Side-chain edits in an antibody fragment directed at a biotin attachment protein

The target was a biotin attachment protein from Micrococcaceae, represented by what may be a single domain. The site consisted of short strand segments and the loops beside them, where aromatic, basic and acidic side chains lay close together. All structures were computed, and the changes in binding reflect a prediction model's assessment of each variant's interface, not a measurement.

Target sequence: MSEILFPVLSEKNLEAGGTVATWFAPGRHRSGQDELIAELAVDKVDMEITAPEARTLTHLVEEGAIVKQQTVIATIG

Starting antibody variable domains: VH: EVKLVESGGGLVKPGGSLKLSCAASGFTFSSHSMSWVRQSPEKRLEWVAEVWKKGNYDYYPDTVTGRFTISRDNAKNILYLEMSSLRSEDTAMYYCTRPGGKPPDESVMDYWGQGTLVTVSA VL: DILLTQSPASLSASVGETVTITCRASENINNKLAWYQQKQGKSPQLLVYNANTLAEGVPSRFSGSGSDTQFSLKINTLQPEDFGTYYCQHSNEGPLTFGGGTKLEIK

Backbone model:
Amino acid sequence: MSEILFPVLSEKNLEAGGTVATWFAPGRHRSGQDELIAELAVDKVDMEITAPEARTLTHLVEEGAIVKQQTVIATIG
Amino acid sequence: EVKLVESGGGLVKPGGSLKLSCAASGFTFSSHSMSWVRQSPEKRLEWVAEVWKKGNYDYYPDTVTGRFTISRDNAKNILYLEMSSLRSEDTAMYYCTRPGGKPPDESVMDYWGQGTLVTVSA
Amino acid sequence: DILLTQSPASLSASVGETVTITCRASENINNKLAWYQQKQGKSPQLLVYNANTLAEGVPSRFSGSGSDTQFSLKINTLQPEDFGTYYCQHSNEGPLTFGGGTKLEIK
């Protein structure tokens, strides 16, 4: 089981973060490797997240959730 | 204010087909996955289909795979269930449901319609 | 598929009593367990999700507990409106499945 983290944005500002803007794949979905699963909003920039493995996706946060960097937002297992 | 109203149930002979509809209101339909759950005459509940909020992923148990198709029209706020090759064991009350749980337990049905009855009998 | 076994299948109790019904999963479901109440002639209604979180508007006399494979729904101080059938449901891996139900009847 692998964890999917909100990316590191600043090593100096631990409060840095953004939101999970969109889930493109549902929880309990068997994602393909490199399948687009989420879009994050960081300030004025959208960041895409893909599945690192062909395994089952579990969401840990809702769409629109405000999250800090390195928060676990999903698992693949 | 969330309202789910099923229609399209009826009496069908074995091997027949039927299409159910569910009119949704009181929430942003296109932001939610939707499901169908059926209840047999023996009162057992069985989940039979789910479709992702965007309509591009659909899921079924083995009992109905290949015979049932879930779909949605996000412009009209309608959920559908197309059923084919119907069998007597498909006789049930069919409920339109909304999976409205929060992560990690998202597939929890927070709203149910009143149901529409499907009877498969010779 | 994950099997949910509810017990008892039926239970008689008086208004004011406290009852507990159980749901056992055939494997660890990571606390992804919900409870529903169905009154006669009505659709099921969500009571509890995530094993122990009350749904909005559900009276505090209801409580869920358990983890891994063993789960319980407790109803303190039964009220006349609590009689009906209770179902558990998991949302872990594979198809969603429901328990067989527990019918709670007035004594």

Numbering is sequential along each chain. Binder residues are marked heavy or light, and unmarked residues belong to the target.

In the starting design, heavy Trp52, Tyr57 and Tyr59 of CDR-H2 covered parts of the target's stretch from Trp23 to His29, while heavy Lys53 paired with Glu63. CDR-H3 lay along the segment from His59 to Glu62, and both CDR-H3 and CDR-L3 reached Arg28.

1. According to the structural model, histidine in place of heavy Glu106 decreased binding to the target. The CDR-H3 glutamate had packed against His59 and formed a hydrogen bond with it. The variant could not be placed with confidence, so its contacts were unknown, although histidine would plausibly be a poor substitute for a flexible, negatively charged acceptor.

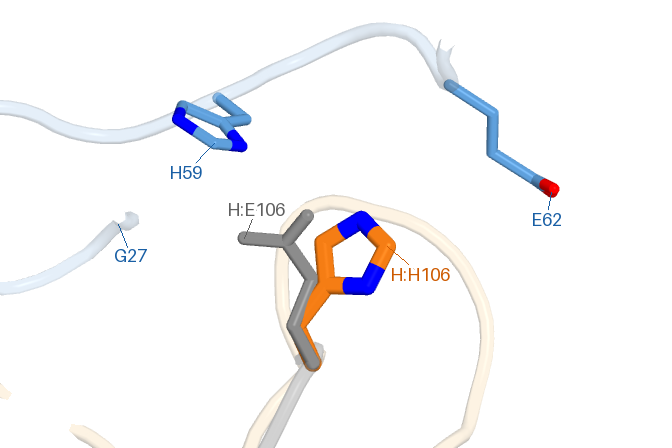
Histidine in place of heavy Glu106, with the old side chain gray, the new one orange, and target Gly27, His59 and Glu62 blue. The close-ups each come from a single predicted structure, whose polar contacts are dashed; a bond that most other predictions lack is treated as absent in the text.

2. With glycine in place of light Asn92, the predicted association seemed to deteriorate. This CDR-L3 position lost its backbone hydrogen bond to Arg28. Heavy Glu50 gained a salt bridge to that arginine, but heavy Trp52 lost its hold on Phe24 and heavy Lys102 its salt bridge to Glu62. In this setting, the more flexible residue appeared to unsettle distant contacts.

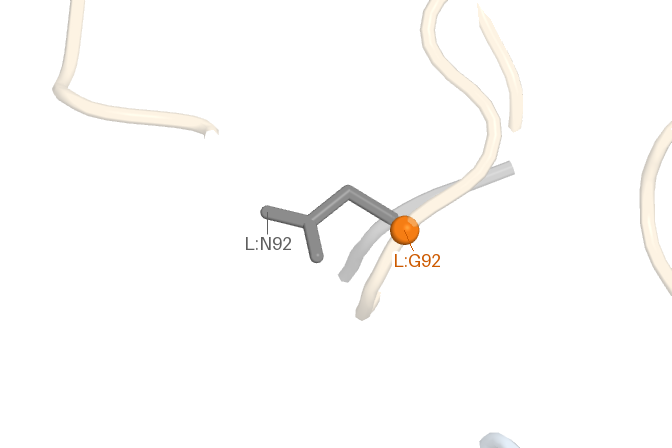
Glycine in place of light Asn92, with no target residue near enough to be drawn.

3. Serine in place of heavy Asp105 was predicted to leave the binder about as potent as the best design so far, and was not adopted. Neither residue made steady contact with the target, which probably explains why this CDR-H3 position could lose its charge at no evident cost.

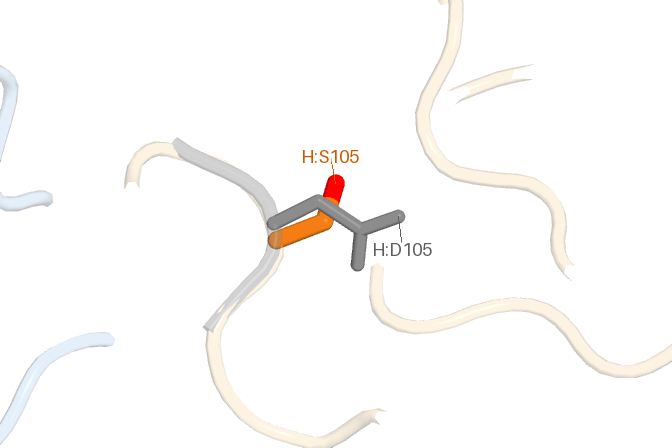
Serine in place of heavy Asp105, with no target residue within drawing range.

4. In the structural model, glycine in place of heavy Ser107 left binding essentially unaffected, and the starting design was retained. The CDR-H3 serine's hydrogen bond to Arg28 disappeared, while heavy Glu50 formed a salt bridge there. Heavy Tyr57 lost packing against Ala25 and His29, and heavy Tyr59 its hydrogen bond to His29. The gain and losses may have cancelled.

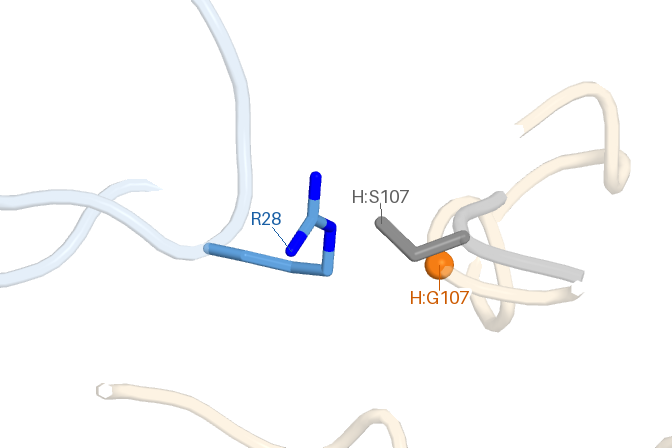
Glycine in place of heavy Ser107, beside target Arg28.

5. With leucine in place of heavy Pro99, the modelled association seemed to improve, and the edit was carried forward. Neither residue touched the target steadily. Arg28 nevertheless gained a salt bridge from heavy Glu50 and packing from heavy Ser107, while losing its bond to the light Asn92 backbone; the salt bridge from heavy Lys102 to Glu62 also lapsed. Proline restricts backbone geometry, so its replacement may have let CDR-H3 settle differently.

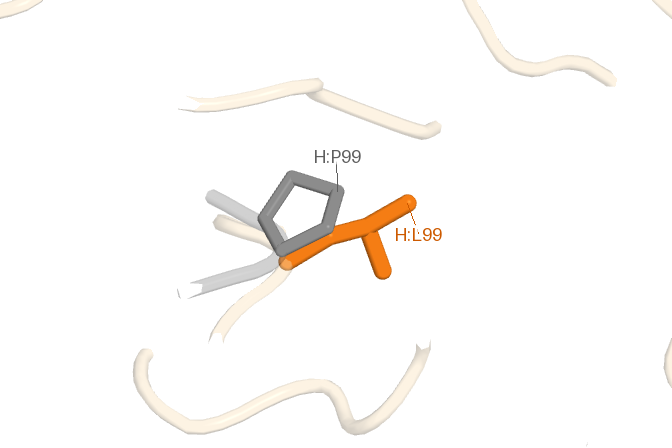
Leucine in place of heavy Pro99, with no target residue close enough to appear.

6. Isoleucine in place of heavy Lys102 rendered the binder less potent, by prediction, than the best design so far. Both side chains packed against Glu62, so the contacts did not explain the decline. Even without a steady salt bridge, a positive charge in CDR-H3 may have suited this acidic neighbour better than a branched hydrocarbon.

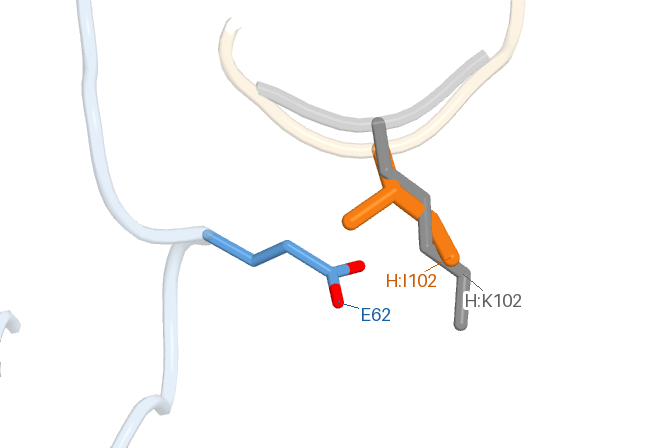
Isoleucine in place of heavy Lys102, beside target Glu62.

7. According to the model, tryptophan in place of heavy Asn56 left binding about unchanged, and it was not kept. The CDR-H2 asparagine had made no steady contact, whereas the indole packed against Phe24, and heavy Lys54 gained a hydrogen bond to the Trp23 backbone. Additional contacts thus did not necessarily bring a computed advantage.

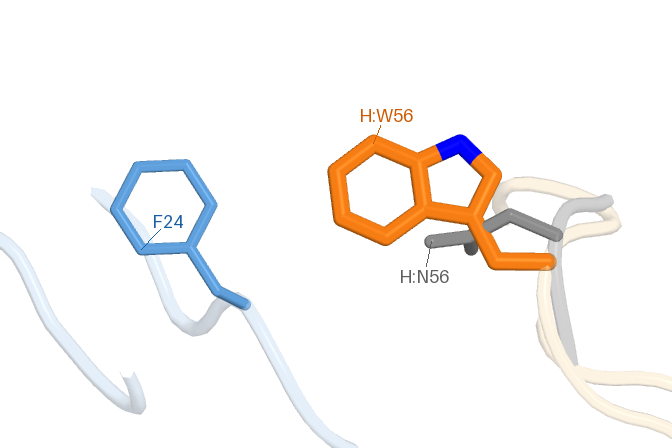
Tryptophan in place of heavy Asn56, beside target Phe24.

8. With glycine in place of heavy Ser107, now alongside heavy Leu99, the predicted association seemed to improve, and this variant became the best design so far. The serine had packed and hydrogen-bonded against Arg28, which glycine scarcely reached, and light Gly94 also lost a backbone bond to that arginine. These losses did not account for the gain. Since the same edit had been neutral in variant 4, its benefit apparently depended on the leucine, perhaps through loop conformation.

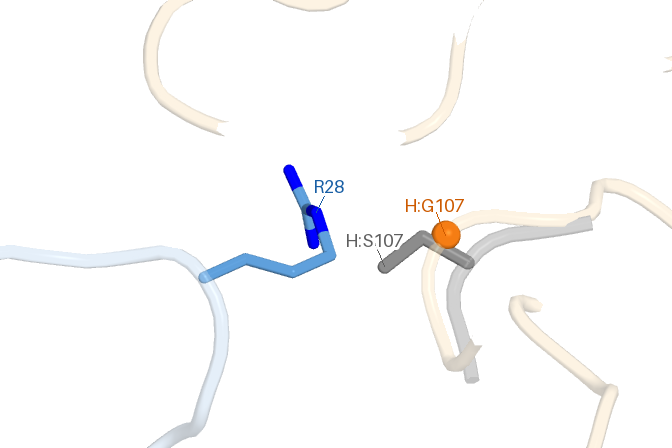
Glycine in place of heavy Ser107, shown with target Arg28.

9. Valine in place of heavy Tyr57 was predicted to make the binder far less potent. The tyrosine had packed against Pro26 and Glu35 and hydrogen-bonded to the latter, whereas valine, short and lacking a hydroxyl, made no steady contact. Heavy Glu50 also lost His29, and heavy Trp52 its bond to the Phe24 backbone. A new hydrogen bond from light Lys32 to Thr58 evidently did not compensate.

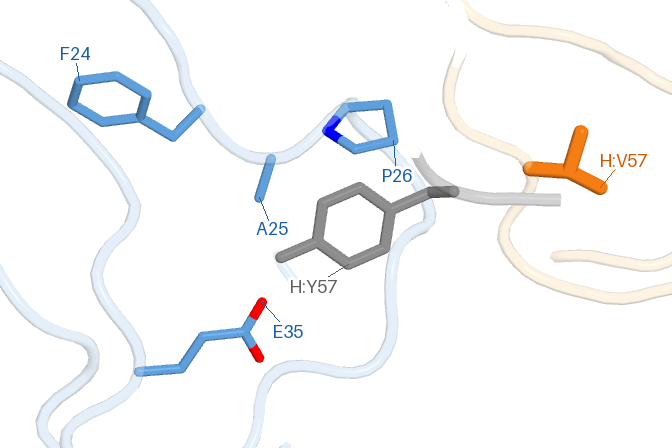
Valine in place of heavy Tyr57, with target Phe24, Ala25, Pro26 and Glu35.

10. The structural model indicated that tyrosine in place of heavy Glu106 decreased binding. Tyrosine preserved both the packing and the hydrogen bond at His59, leaving no lost contact to blame. As with histidine in variant 1, the missing negative charge or the bulk of a ring may have been responsible.

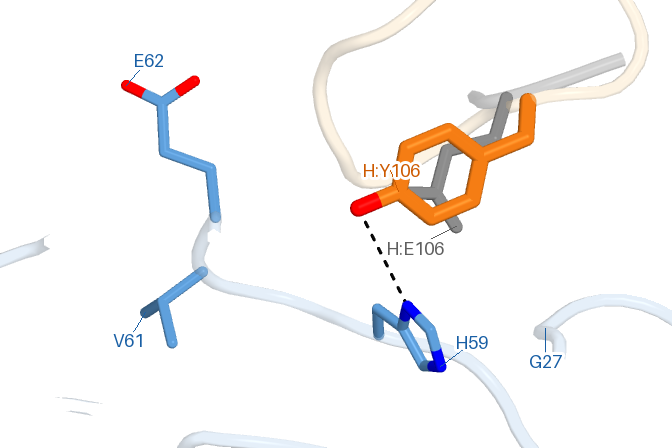
Tyrosine in place of heavy Glu106, with target Gly27, His59, Val61 and Glu62.

11. With lysine in place of light Gly94, the computed association seemed to deteriorate sharply. The glycine backbone had bonded to the backbone of Arg28. Lysine hydrogen-bonded to the backbones of Gly27 and Arg28, but brought its positive charge close to the arginine's, a likely source of repulsion. Heavy Glu50 lost His29 and heavy Trp52 its bond to Phe24, although heavy Lys54 gained contacts with Trp23 and Glu63, and heavy Tyr57 with His29.

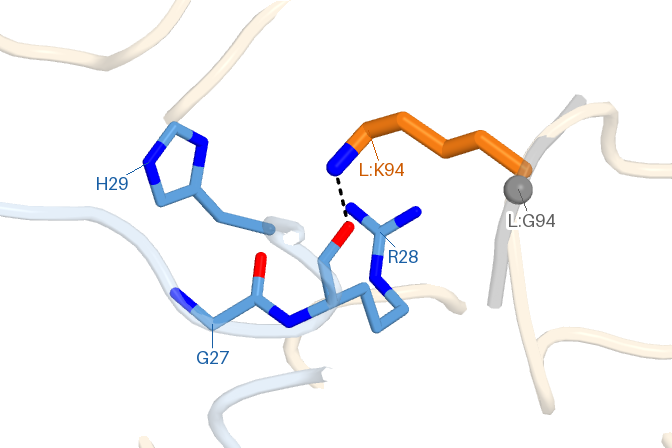
Lysine in place of light Gly94, with target Gly27, Arg28 and His29.

12. Asparagine in place of heavy Tyr59 was expected to leave the binder less potent than the best design so far. The ring had rested against Pro26 and His29, and the smaller amide held neither. Heavy Glu50 lost its packing on His29, heavy Trp52 its bond to Phe24, and light Glu93 its bond to Thr56, suggesting that the ring also steadied the surrounding interface.

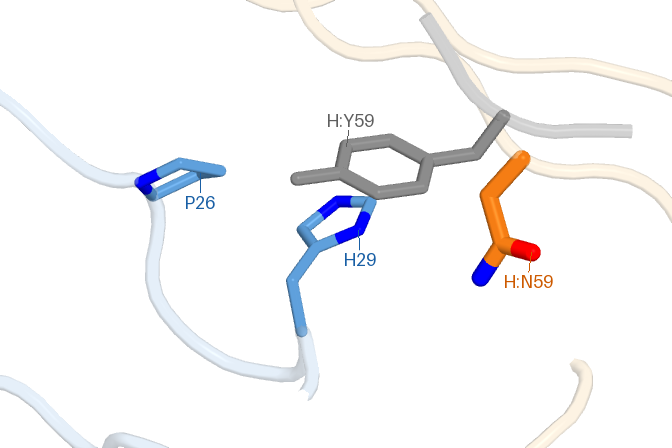
Asparagine in place of heavy Tyr59, with target Pro26 and His29.

13. According to the structural model, asparagine in place of heavy Glu50 greatly decreased binding. This CDR-H2 glutamate had formed a salt bridge with Arg28 while packing and hydrogen-bonding against His29. No reliable arrangement emerged for the variant, but a shorter, neutral amide would be unlikely to serve both residues.

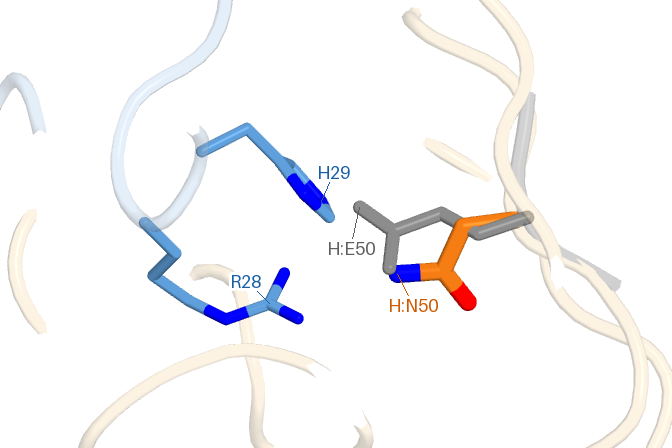
Asparagine in place of heavy Glu50, overlaid on the earlier design's pose, with target Arg28 and His29.

14. With proline in place of light Leu96, the modelled association seemed to weaken. The CDR-L3 leucine had packed against Arg28, whose side chain offers a nonpolar stretch as well as a charge. Proline made no steady contact, presumably because its compact ring fell short.

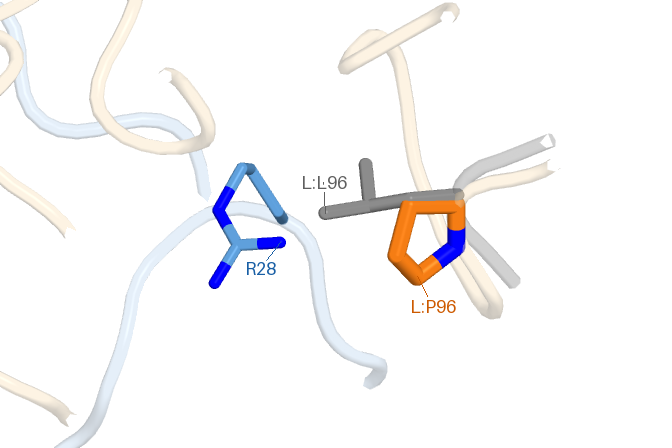
Proline in place of light Leu96, beside target Arg28.

15. Arginine in place of heavy Glu50 made the binder far less potent in the prediction. The complex again could not be modelled confidently. Charge reversal would turn the attraction to Arg28 into repulsion, but the similarly large decline with asparagine suggested that losing the carboxylate was already costly.

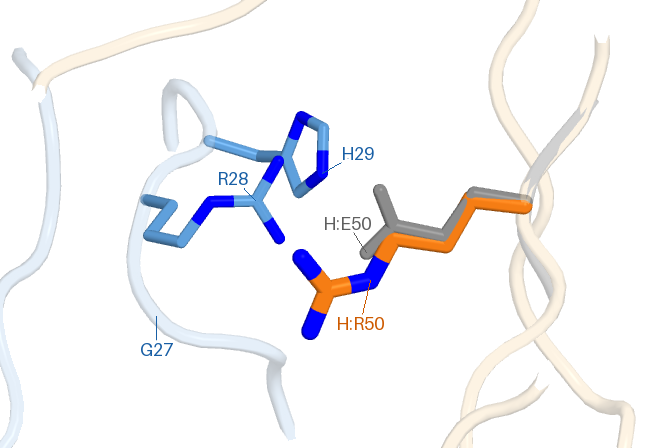
Arginine in place of heavy Glu50, overlaid on the earlier design's pose, with target Gly27, Arg28 and His29.

16. In the model, glycine in place of light Asn92, now combined with heavy Leu99 and Gly107, increased binding, and the edit was retained. The asparagine had by then only grazed Arg28, whereas the glycine backbone hydrogen-bonded to it. Light Glu93 gained packing against Arg28 and Thr58 and moved its hydrogen bond from Thr56 to Thr58. The flexibility that had coincided with a lost bond in variant 2 appeared here to permit one.

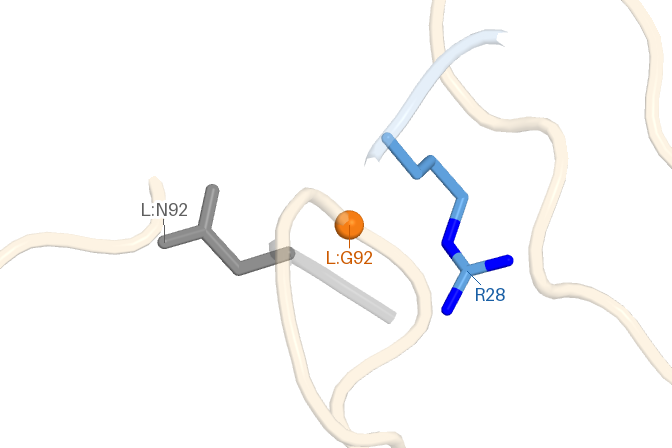
Glycine in place of light Asn92, beside target Arg28.

17. With serine in place of heavy Glu106, the predicted association seemed to deteriorate greatly. Serine gave up both interactions with His59 and only brushed Arg28, while light Glu93 lost its packing against Thr58. With small and aromatic replacements alike faring worse, the position probably required glutamate's combination of reach and charge.

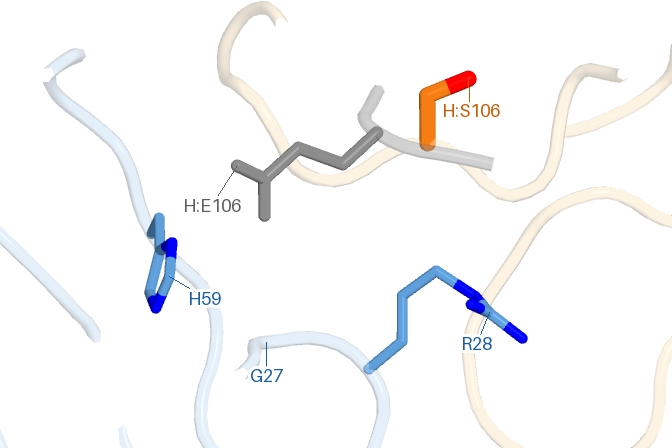
Serine in place of heavy Glu106, with target Gly27, Arg28 and His59.

18. Tyrosine in place of light Leu96 was computed to render the binder far less potent. It kept the packing against Arg28 and added a hydrogen bond, and new bonds formed from heavy Lys54 to Trp23 and Glu63 and from light Glu93 to Thr56. However, heavy Glu106 lost His59 and heavy Trp52 its bond to Phe24. The larger ring may have shifted the binder away from these more valuable contacts.

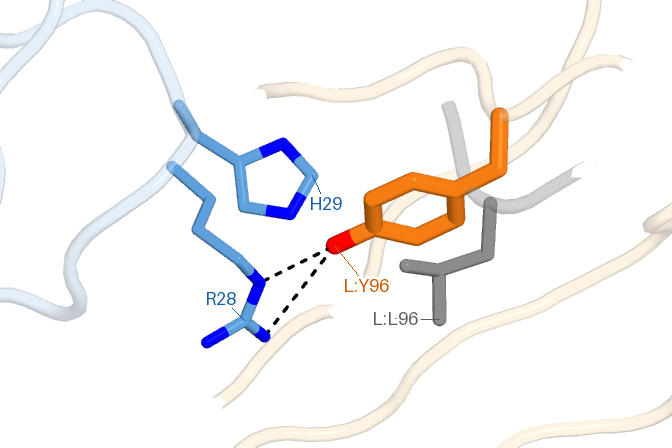
Tyrosine in place of light Leu96, with target Arg28 and His29.

The best design overall was variant 16, which carried heavy Leu99, heavy Gly107 and light Gly92. Its interface was modelled confidently, and its predicted binding far exceeded that of the starting design.

Final sequence: VH: EVKLVESGGGLVKPGGSLKLSCAASGFTFSSHSMSWVRQSPEKRLEWVAEVWKKGNYDYYPDTVTGRFTISRDNAKNILYLEMSSLRSEDTAMYYCTRLGGKPPDEGVMDYWGQGTLVTVSA VL: DILLTQSPASLSASVGETVTITCRASENINNKLAWYQQKQGKSPQLLVYNANTLAEGVPSRFSGSGSDTQFSLKINTLQPEDFGTYYCQHSGEGPLTFGGGTKLEIK

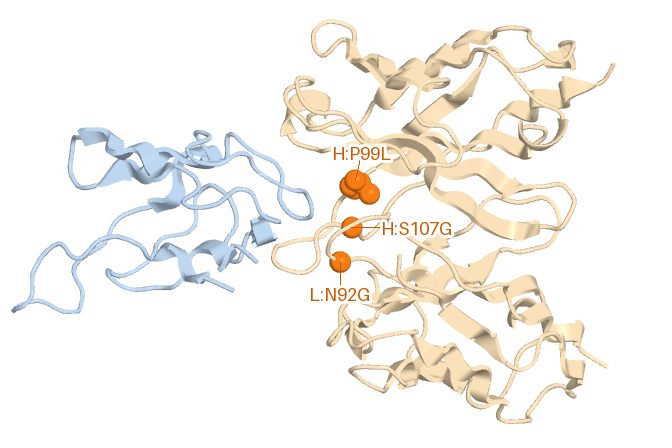
The final complex, with the target pale blue, the binder pale orange, and side chains differing from the start as orange spheres.

Taken together, the predictions favored a binder organized around Arg28, with a glutamate at heavy 50 to engage both it and His29, a medium-sized aliphatic side chain at light 96, and glycines at light 92 and 94 offering backbone hydrogen bonds. They also favored tyrosines at heavy 57 and 59 over Pro26, glutamate at heavy 106 for His59, and lysine at heavy 102 for Glu62, a salt bridge present again in the final model. Heavy Trp52, Lys53 and Pro103 and light Glu93 contributed contacts but were never varied.

The predictions disfavored positive charge near Arg28, smaller residues in place of the tyrosines, and either proline or a bulky ring at light 96. Variants that lost the bond from heavy Trp52 to the Phe24 backbone consistently fared worse. The retained edits appeared to act through loop shape, and both glycines helped only after other changes, so an edit's predicted value depended on the design into which it was introduced.